# Substitutions in a minibinder against PA1299

The target was the UPF0260 protein PA1299.

Target sequence: MAAKVEPFWKRKTLAQLDQDEWESLCDGCGLCCLQKLEDEDDGSVYYTRIACKLLDLQSCRCTNYAERIRFVPDCIQLTPAQADEFQWLPPTCGYRLVAEGKDLPLWHHLVCGDPERVHKERISQSGRMLSETQVAEDDWEDYLIFRAG

Starting minibinder: GPYNPDLFTLENAEELLRQMPGKPKSPEAEAAMLALRAIMIKLYPTEEEAEEYLERVKGYDLSDEEDVERLLALVEEEKKSFRLRRFRR

Predicted starting complex, target first:
């Protein structure tokens, strides 16, 4: 049998990743595009089922990724330099896991080869979200799903 | 089946429970209660705190108006105890 080569996310630091490697860490779950609330006392971040207006609610993909900042100026943009601050990302997020020195899950496309496993394993909220255009911000706390950290 | 617990939110689970007093035990009420528990336990930072919540919501009679009112008031107090505001990174 051929010797196994360590995957790049185990061999390299985040700063060493090229752009394609960096972007491939995204599991496509769309969770980071959900509206979030923070605890006023300790800053813990809680996720809701309320999605960014640009998110396709079935595929969990941004409908205008290339120009997303133009339409959503405060859209999240992750860089390796921010890795020490990734505790607000979902616990399953590839960027957070690798920044913490953890393995990617078996359902991650870099491990299993299937980009749809994230939806089949119900990691994403595909089909279970409401657009932010449909829900007033004061009501978002009725749609909580999990605590990030 | 006609009930998919994964489609519940806190809001619609609570709304369904408000409609249960005076009715016989029903699969709909059971599903709403299960969904409410599943959502709330993911909000606690530790398993121990989630178990304490589960003990507090245990034993309510969903056909009894006073019990449902007390249960929903408890859930509302727990939601407010998180003291949440919009996250703006």
């Amino acid at each position: 049998m051929a010797a196994k080569v360590e995957p790049f996310w185990k061999r390299k630091t985040l700063a060493q990743l090229d752009q394609d490697e960096w972007e491939s860490l995204c599991d496509g779950c769309g969770l980071c595009c959900l509206q979030k609330l923070e605890d006023e006392d300790d800053g813990s971040v809680y996720y809701t089922r309320i999605a960014c207006k640009l998110l396709d609610l079935q595929s969990c993909r941004c409908t205008n990724y290339a120009e997303r900042i133009r339409f959503v100026p405060d859209c999240i943009q992750l860089t390796p330099a921010q890795a020490d601050e990734f505790q607000w990302l979902p616990p399953t997020c590839g960027y957070r896991l690798v920044a913490e020195g953890k393995d990617l899950p078996l359902w991650h496309h870099l491990v299993c080869g299937d980009p749809e496993r994230v939806h089949k394993e119900r990691i994403s909220q595909s089909g279970r979200m409401l657009s932010e255009t449909q829900v007033a911000e004061d009501d978002w706390e009725d749609y909580l799903i999990f605590r990030a950290g | 089946g006609p009930y998919n617990p994964d489609l519940f939110t806190l809001e619609n689970a609570e709304e369904l429970l408000r409609q249960m007093p005076g009715k016989p035990k029903s699969p709909e009420a059971e599903a709403a209660m299960l969904a409410l528990r599943a959502i709330m336990i993911k909000l606690y930072p530790t398993e121990e705190e989630a178990e304490e919540y589960l003990e507090r919501v245990k034993g309510y009679d969903l056909s009894d108006e006073e019990d449902v009112e007390r249960l929903l008031a408890l859930v509302e107090e727990e939601k407010k105890s998180f003291r949440l505001r919009r996250f703006r990174r």

All structures here came from models, and all effects on binding were predicted by scoring them rather than measured.

## The binder's C-terminal strand

We began with L84→K, in the binder's short strand, and the calculation disfavored it. The leucine had packed against target L37, D39, Y46 and L144; with lysine, the binder could not be placed reliably. This largely nonpolar pocket probably tolerated a charged group poorly, even with an aspartate nearby.

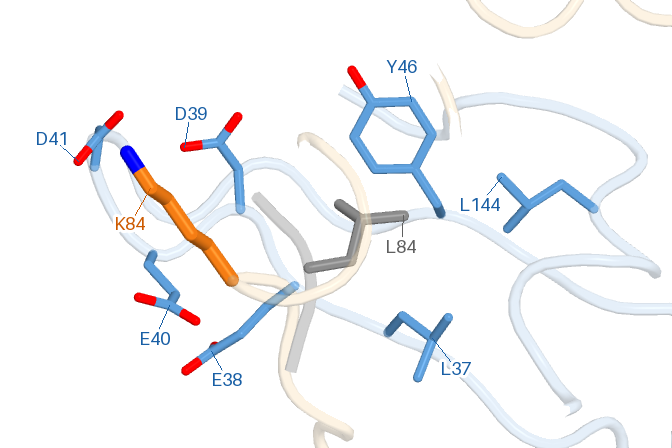
L84→K laid onto the earlier pose near target L37, D39, Y46 and L144, with the old side chain gray, the new one orange and target residues blue. Throughout, dashed lines are the polar contacts of just the one model drawn; the description keeps to bonds found in a majority of the models.

Just beyond the strand, F87→I was predicted to be deleterious. The phenylalanine had formed a backbone hydrogen bond with target K36 and rested against K36, L37, E38, V45 and W88. The variant's position on the target was uncertain. Isoleucine is also hydrophobic, so the ring's size and flat shape may have been what mattered.

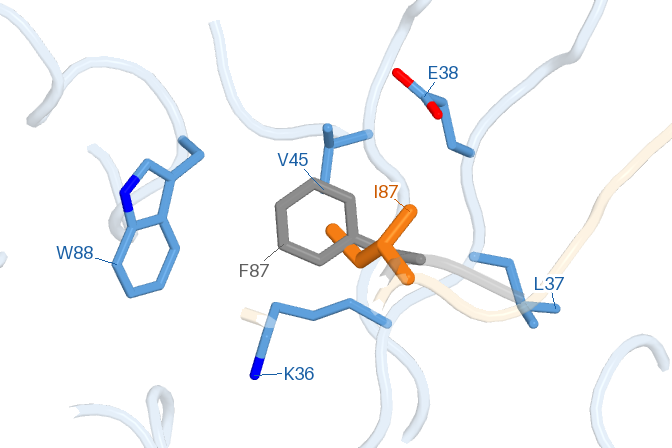
F87→I beside target K36, L37, E38, V45 and W88.

Predicted affinity was lower with R83→Q, just before the strand. The arginine had made a backbone hydrogen bond to target E40 and salt bridges to E40 and D41. No dependable binding arrangement emerged for glutamine, which could in principle keep the backbone bond but had no charge to offer the acidic pair.

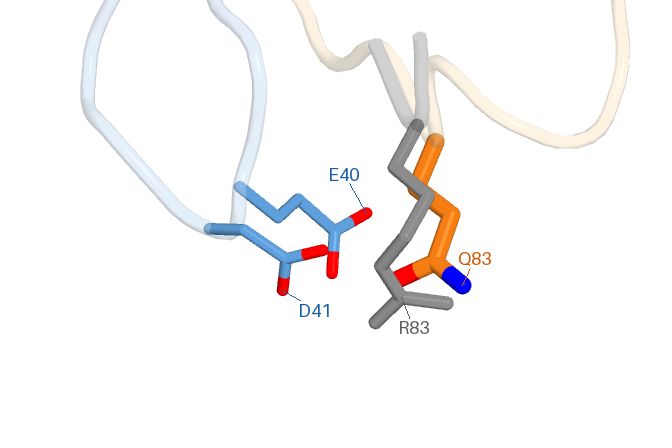
R83→Q beside target E40 and D41.

## The helices and the N-terminal loop

The next step, A38→I in the binder's second helix, was far superior by the score. Alanine had made no lasting contact, whereas isoleucine reached target D142 and L144, and the binder shifted on the target. Binder L7 now packed against target P91 and F146, binder L10 formed a backbone hydrogen bond with target I145, and binder L43 let go of target Y46 and L144. The larger nonpolar side chain seems to have favored a better seating overall. This variant became the parent sequence.

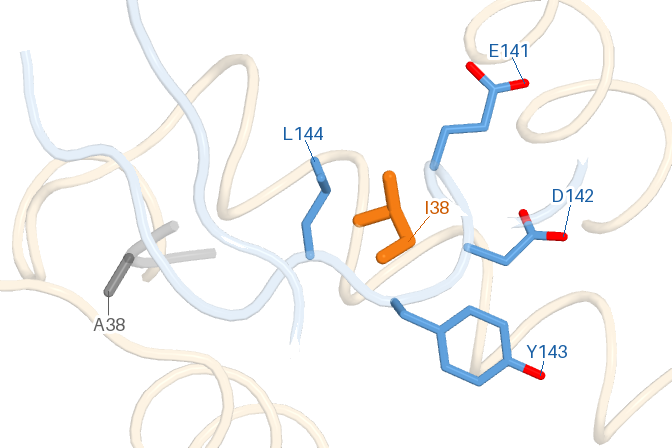
A38→I near target E141, D142, Y143 and L144, with the old binder laid onto the new pose.

Q19→N, in the first helix, was disfavored by the calculation. Neither amide held on to the target, although binder I38 lost its packing against target L144. Asparagine suits helices less well than glutamine, but the contacts gave no direct explanation.

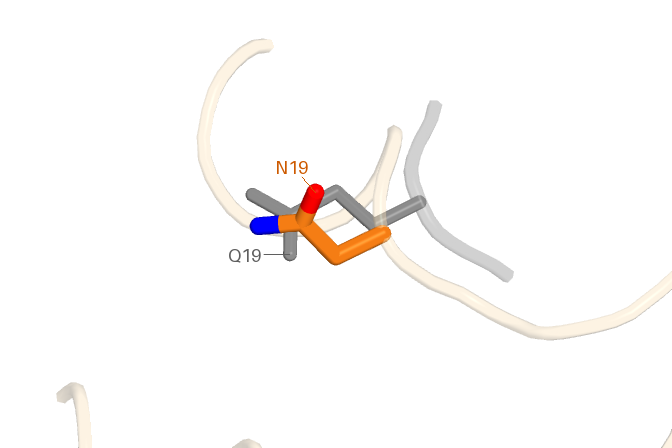
Q19→N, with no target residue close enough to draw.

In the N-terminal loop, P5→V was predicted to be beneficial. The proline had no consistent partner, while valine settled against target P91, T92 and L97. Its branched hydrocarbon plausibly covered more of this mostly nonpolar patch, and removing the proline ring may have let the loop adjust. P5→V joined A38→I in the parent sequence.

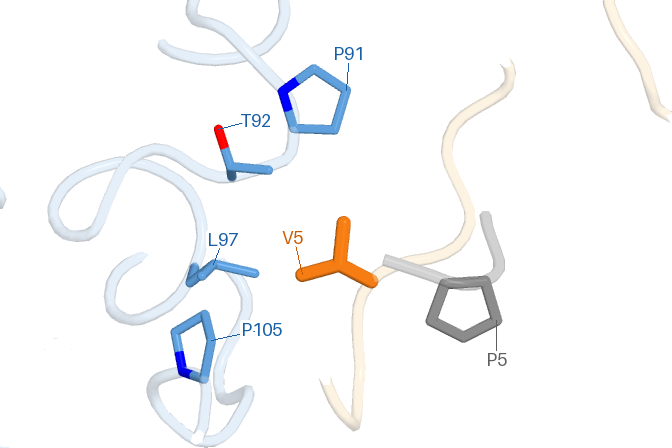
P5→V near target P91, T92, L97 and P105, with the old binder laid onto the new pose.

P45→R, in the loop after the second helix, was inferior by the score. Proline had lain against target R147. Arginine packed against R147 and G149 and hydrogen-bonded to the G149 backbone, but it brought two positive charges together. Along the helix, binder L34, I41 and K42 gained contacts while I38 lost target L144. Repulsion may have contributed, as may the loss of proline's rigidity.

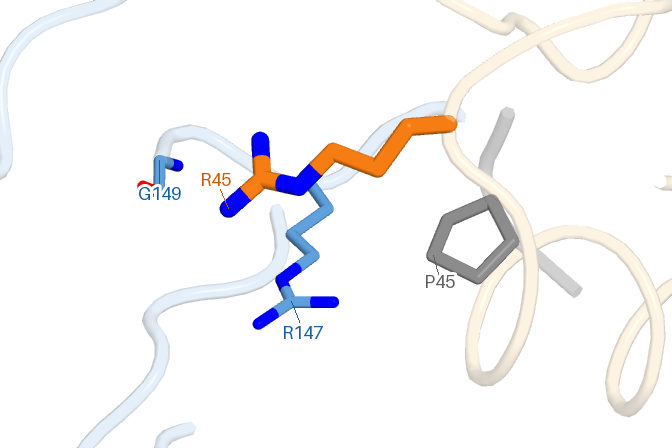
P45→R beside target R147 and G149.

With E47→P, in the third helix, predicted affinity fell. Neither residue engaged the target steadily, and a new contact between binder Y3 and target W107 did not account for the decline. Proline may have disturbed the local backbone.

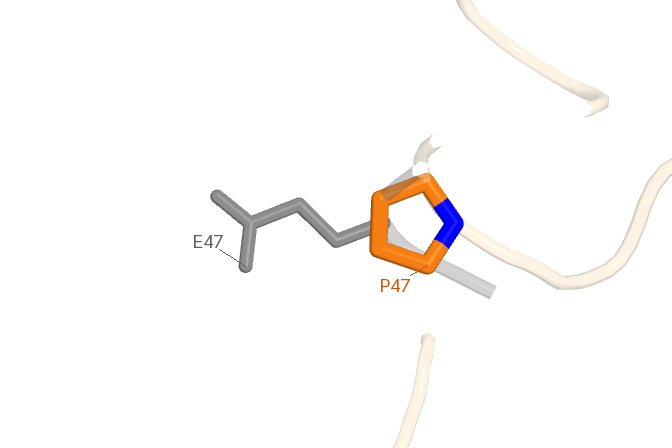
E47→P, with no target residue near enough to show.

Back in the N-terminal loop, the calculation strongly disfavored L7→S. Leucine had spanned target P91 and F146, but serine reached only P91. Binder P45 also lost target R147, while binder I41 picked up target Y46. A small polar side chain was probably a poor replacement for the hydrophobic cover over F146.

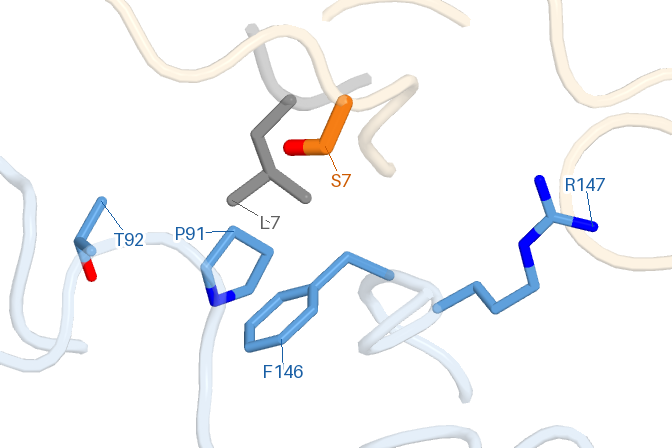
L7→S near target P91, T92, F146 and R147.

## Around the target's strands

R85→H, in the binder's strand, was predicted to be neutral, so the parent sequence kept arginine. Histidine preserved the backbone hydrogen bond to target E38 and the packing against E38 and E40. It gave up the salt bridge to E38, and binder V5 lost target L97. That salt bridge apparently added little.

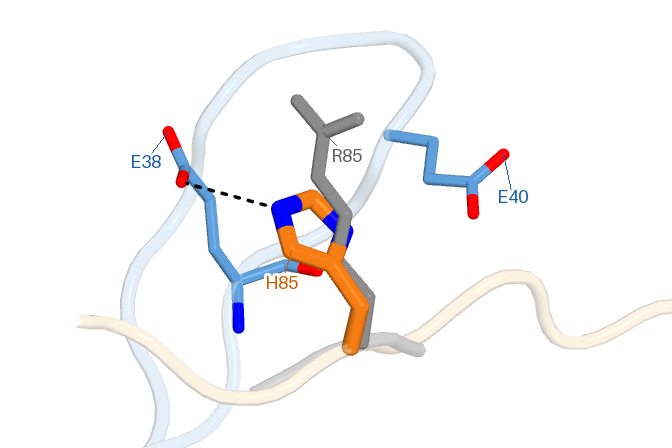
R85→H beside target E38 and E40.

I41→L, in the second helix, gave much lower predicted affinity. Isoleucine had fitted against target L144, I145 and F146; leucine exchanged I145 for Y46. Binder I38 lost both target D142 and L144, and the backbone hydrogen bond from binder K42 moved from target Y46 to R147. New packing by binder F82 and L84 did not compensate. These two side chains are isomers, which suggests that the position of the branch helped seat the helix.

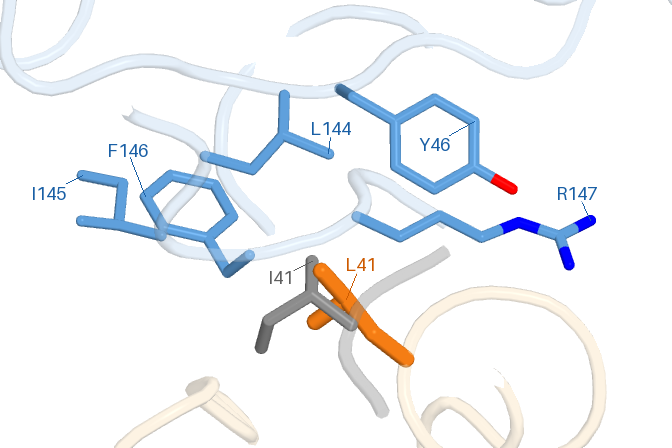
I41→L among target Y46, L144, I145, F146 and R147.

F82→D, in the loop leading to the binder's strand, was inferior by the score. Phenylalanine had only grazed target E141, and aspartate only grazed E40. Elsewhere, binder K42 traded target D39 and Y46 for E141 and L144, binder R85 gained a salt bridge to target E40, and binder V5 lost target L97. Adding negative charge near this acidic surface may have been costly, but the effect could have been indirect.

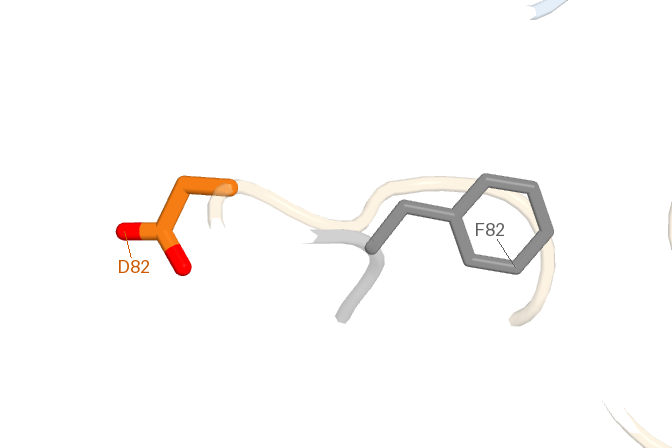
F82→D with the old binder laid onto the new pose and no target residue within drawing range.

The calculation was essentially indifferent to L10→F in the first helix, and leucine stayed. Both residues packed against target I145 and made a backbone hydrogen bond to it. The ring found no additional partner, so its extra bulk seemed to offer nothing.

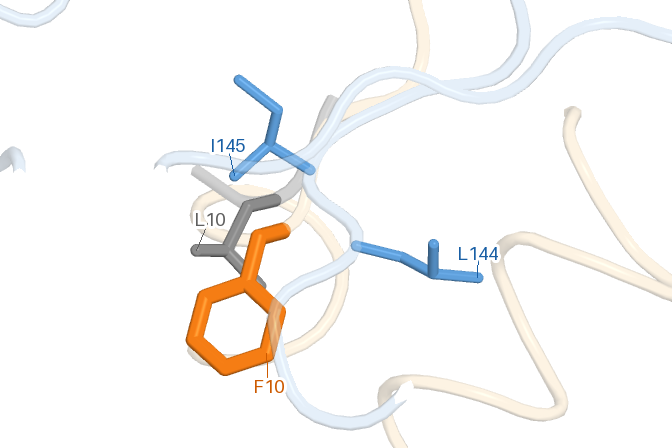
L10→F beside target L144 and I145.

## The loops facing target R147 and D74

P45→D was predicted to be deleterious. Aspartate replaced proline's packing against target R147 with a salt bridge. Binder L34 and I41 gained contacts, but I38 lost target L144, and binder V5 lost target T92 and L97. Both charges had now fared worse here, and both had cost the I38 contact. Proline's shape or backbone restraint therefore looked more important than charge pairing.

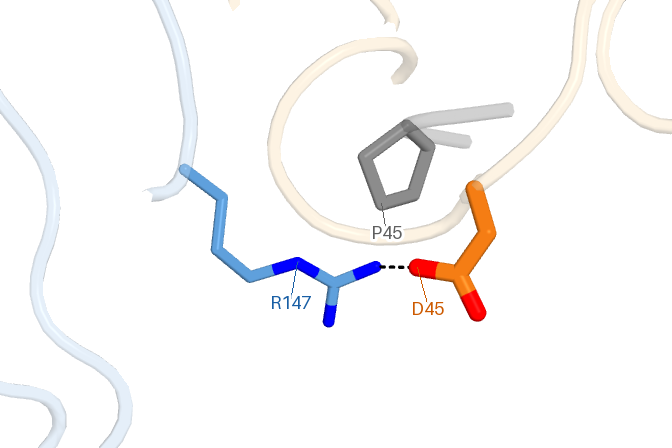
P45→D beside target R147.

Near the binder's C-terminus, R88→N left predicted affinity about the same and was not retained. Arginine and asparagine each merely brushed target D74, suggesting that the positive charge had been doing little.

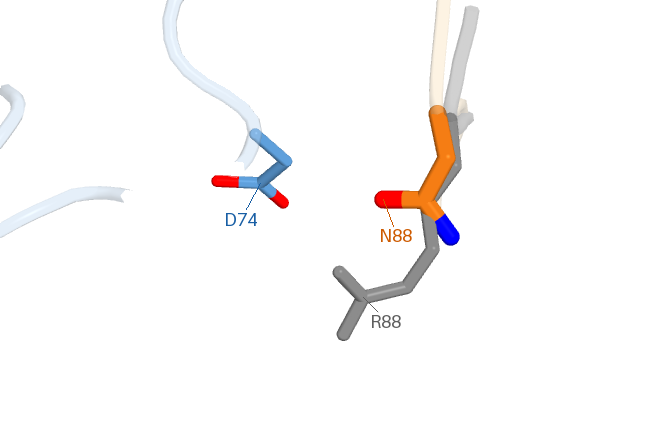
R88→N near target D74.

R88→H was predicted to be neutral and was not adopted. Histidine turned the glancing contact with target D74 into a hydrogen bond. At a probably exposed chain end, such a bond may simply have replaced one with water.

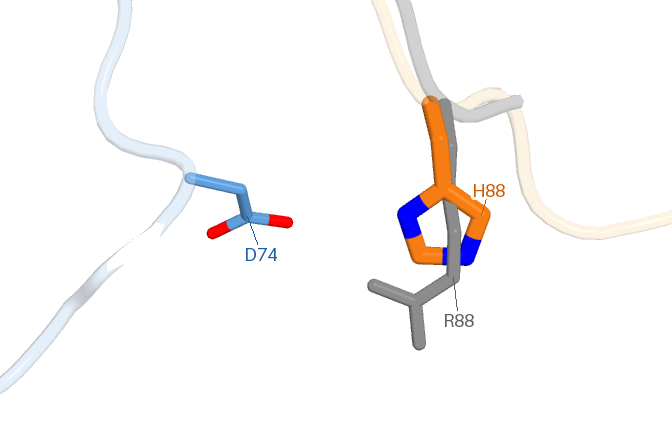
R88→H near target D74.

## The interface as a whole

The best design carried P5→V/A38→I. It was far superior to the start by the score, and its interface was modelled with confidence.

Final minibinder: GPYNVDLFTLENAEELLRQMPGKPKSPEAEAAMLALRIIMIKLYPTEEEAEEYLERVKGYDLSDEEDVERLLALVEEEKKSFRLRRFRR

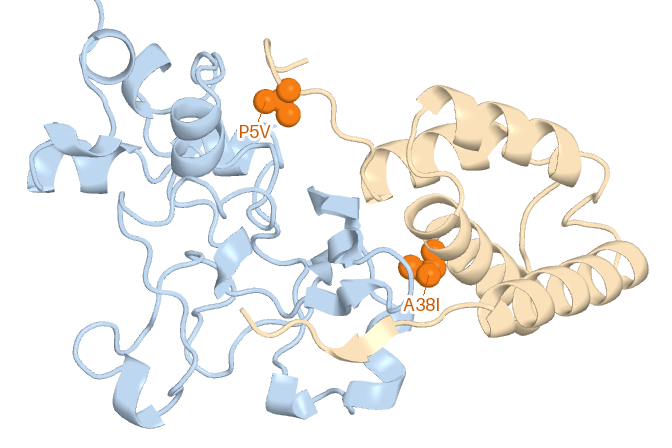
The final complex, with the target pale blue, the binder pale orange and the side chains that differ from the start as orange spheres.

For this target, the predictions favored well-fitted nonpolar side chains in three places. In the binder's second helix, isoleucines at 38 and 41 covered the target stretch from D142 to F146. In its N-terminal loop, valine at 5 and leucine at 7 covered target P91, T92, L97 and F146. At its C-terminal end, leucine at 84 and an aromatic ring at 87 lay against the surface around target L37, V45, Y46 and W88, alongside backbone hydrogen bonds to target K36, E38 and E40.

The calculations also preferred a positive charge at binder position 83, facing target E40 and D41, and proline at 45, against target R147. Binder positions 10, 85 and 88 tolerated the replacements tried. The changes to avoid, by these predictions, were polar residues at binder 7 or 84, leucine at 41, either charge at 45, aspartate at 82, and, away from the interface, asparagine at 19 or proline at 47.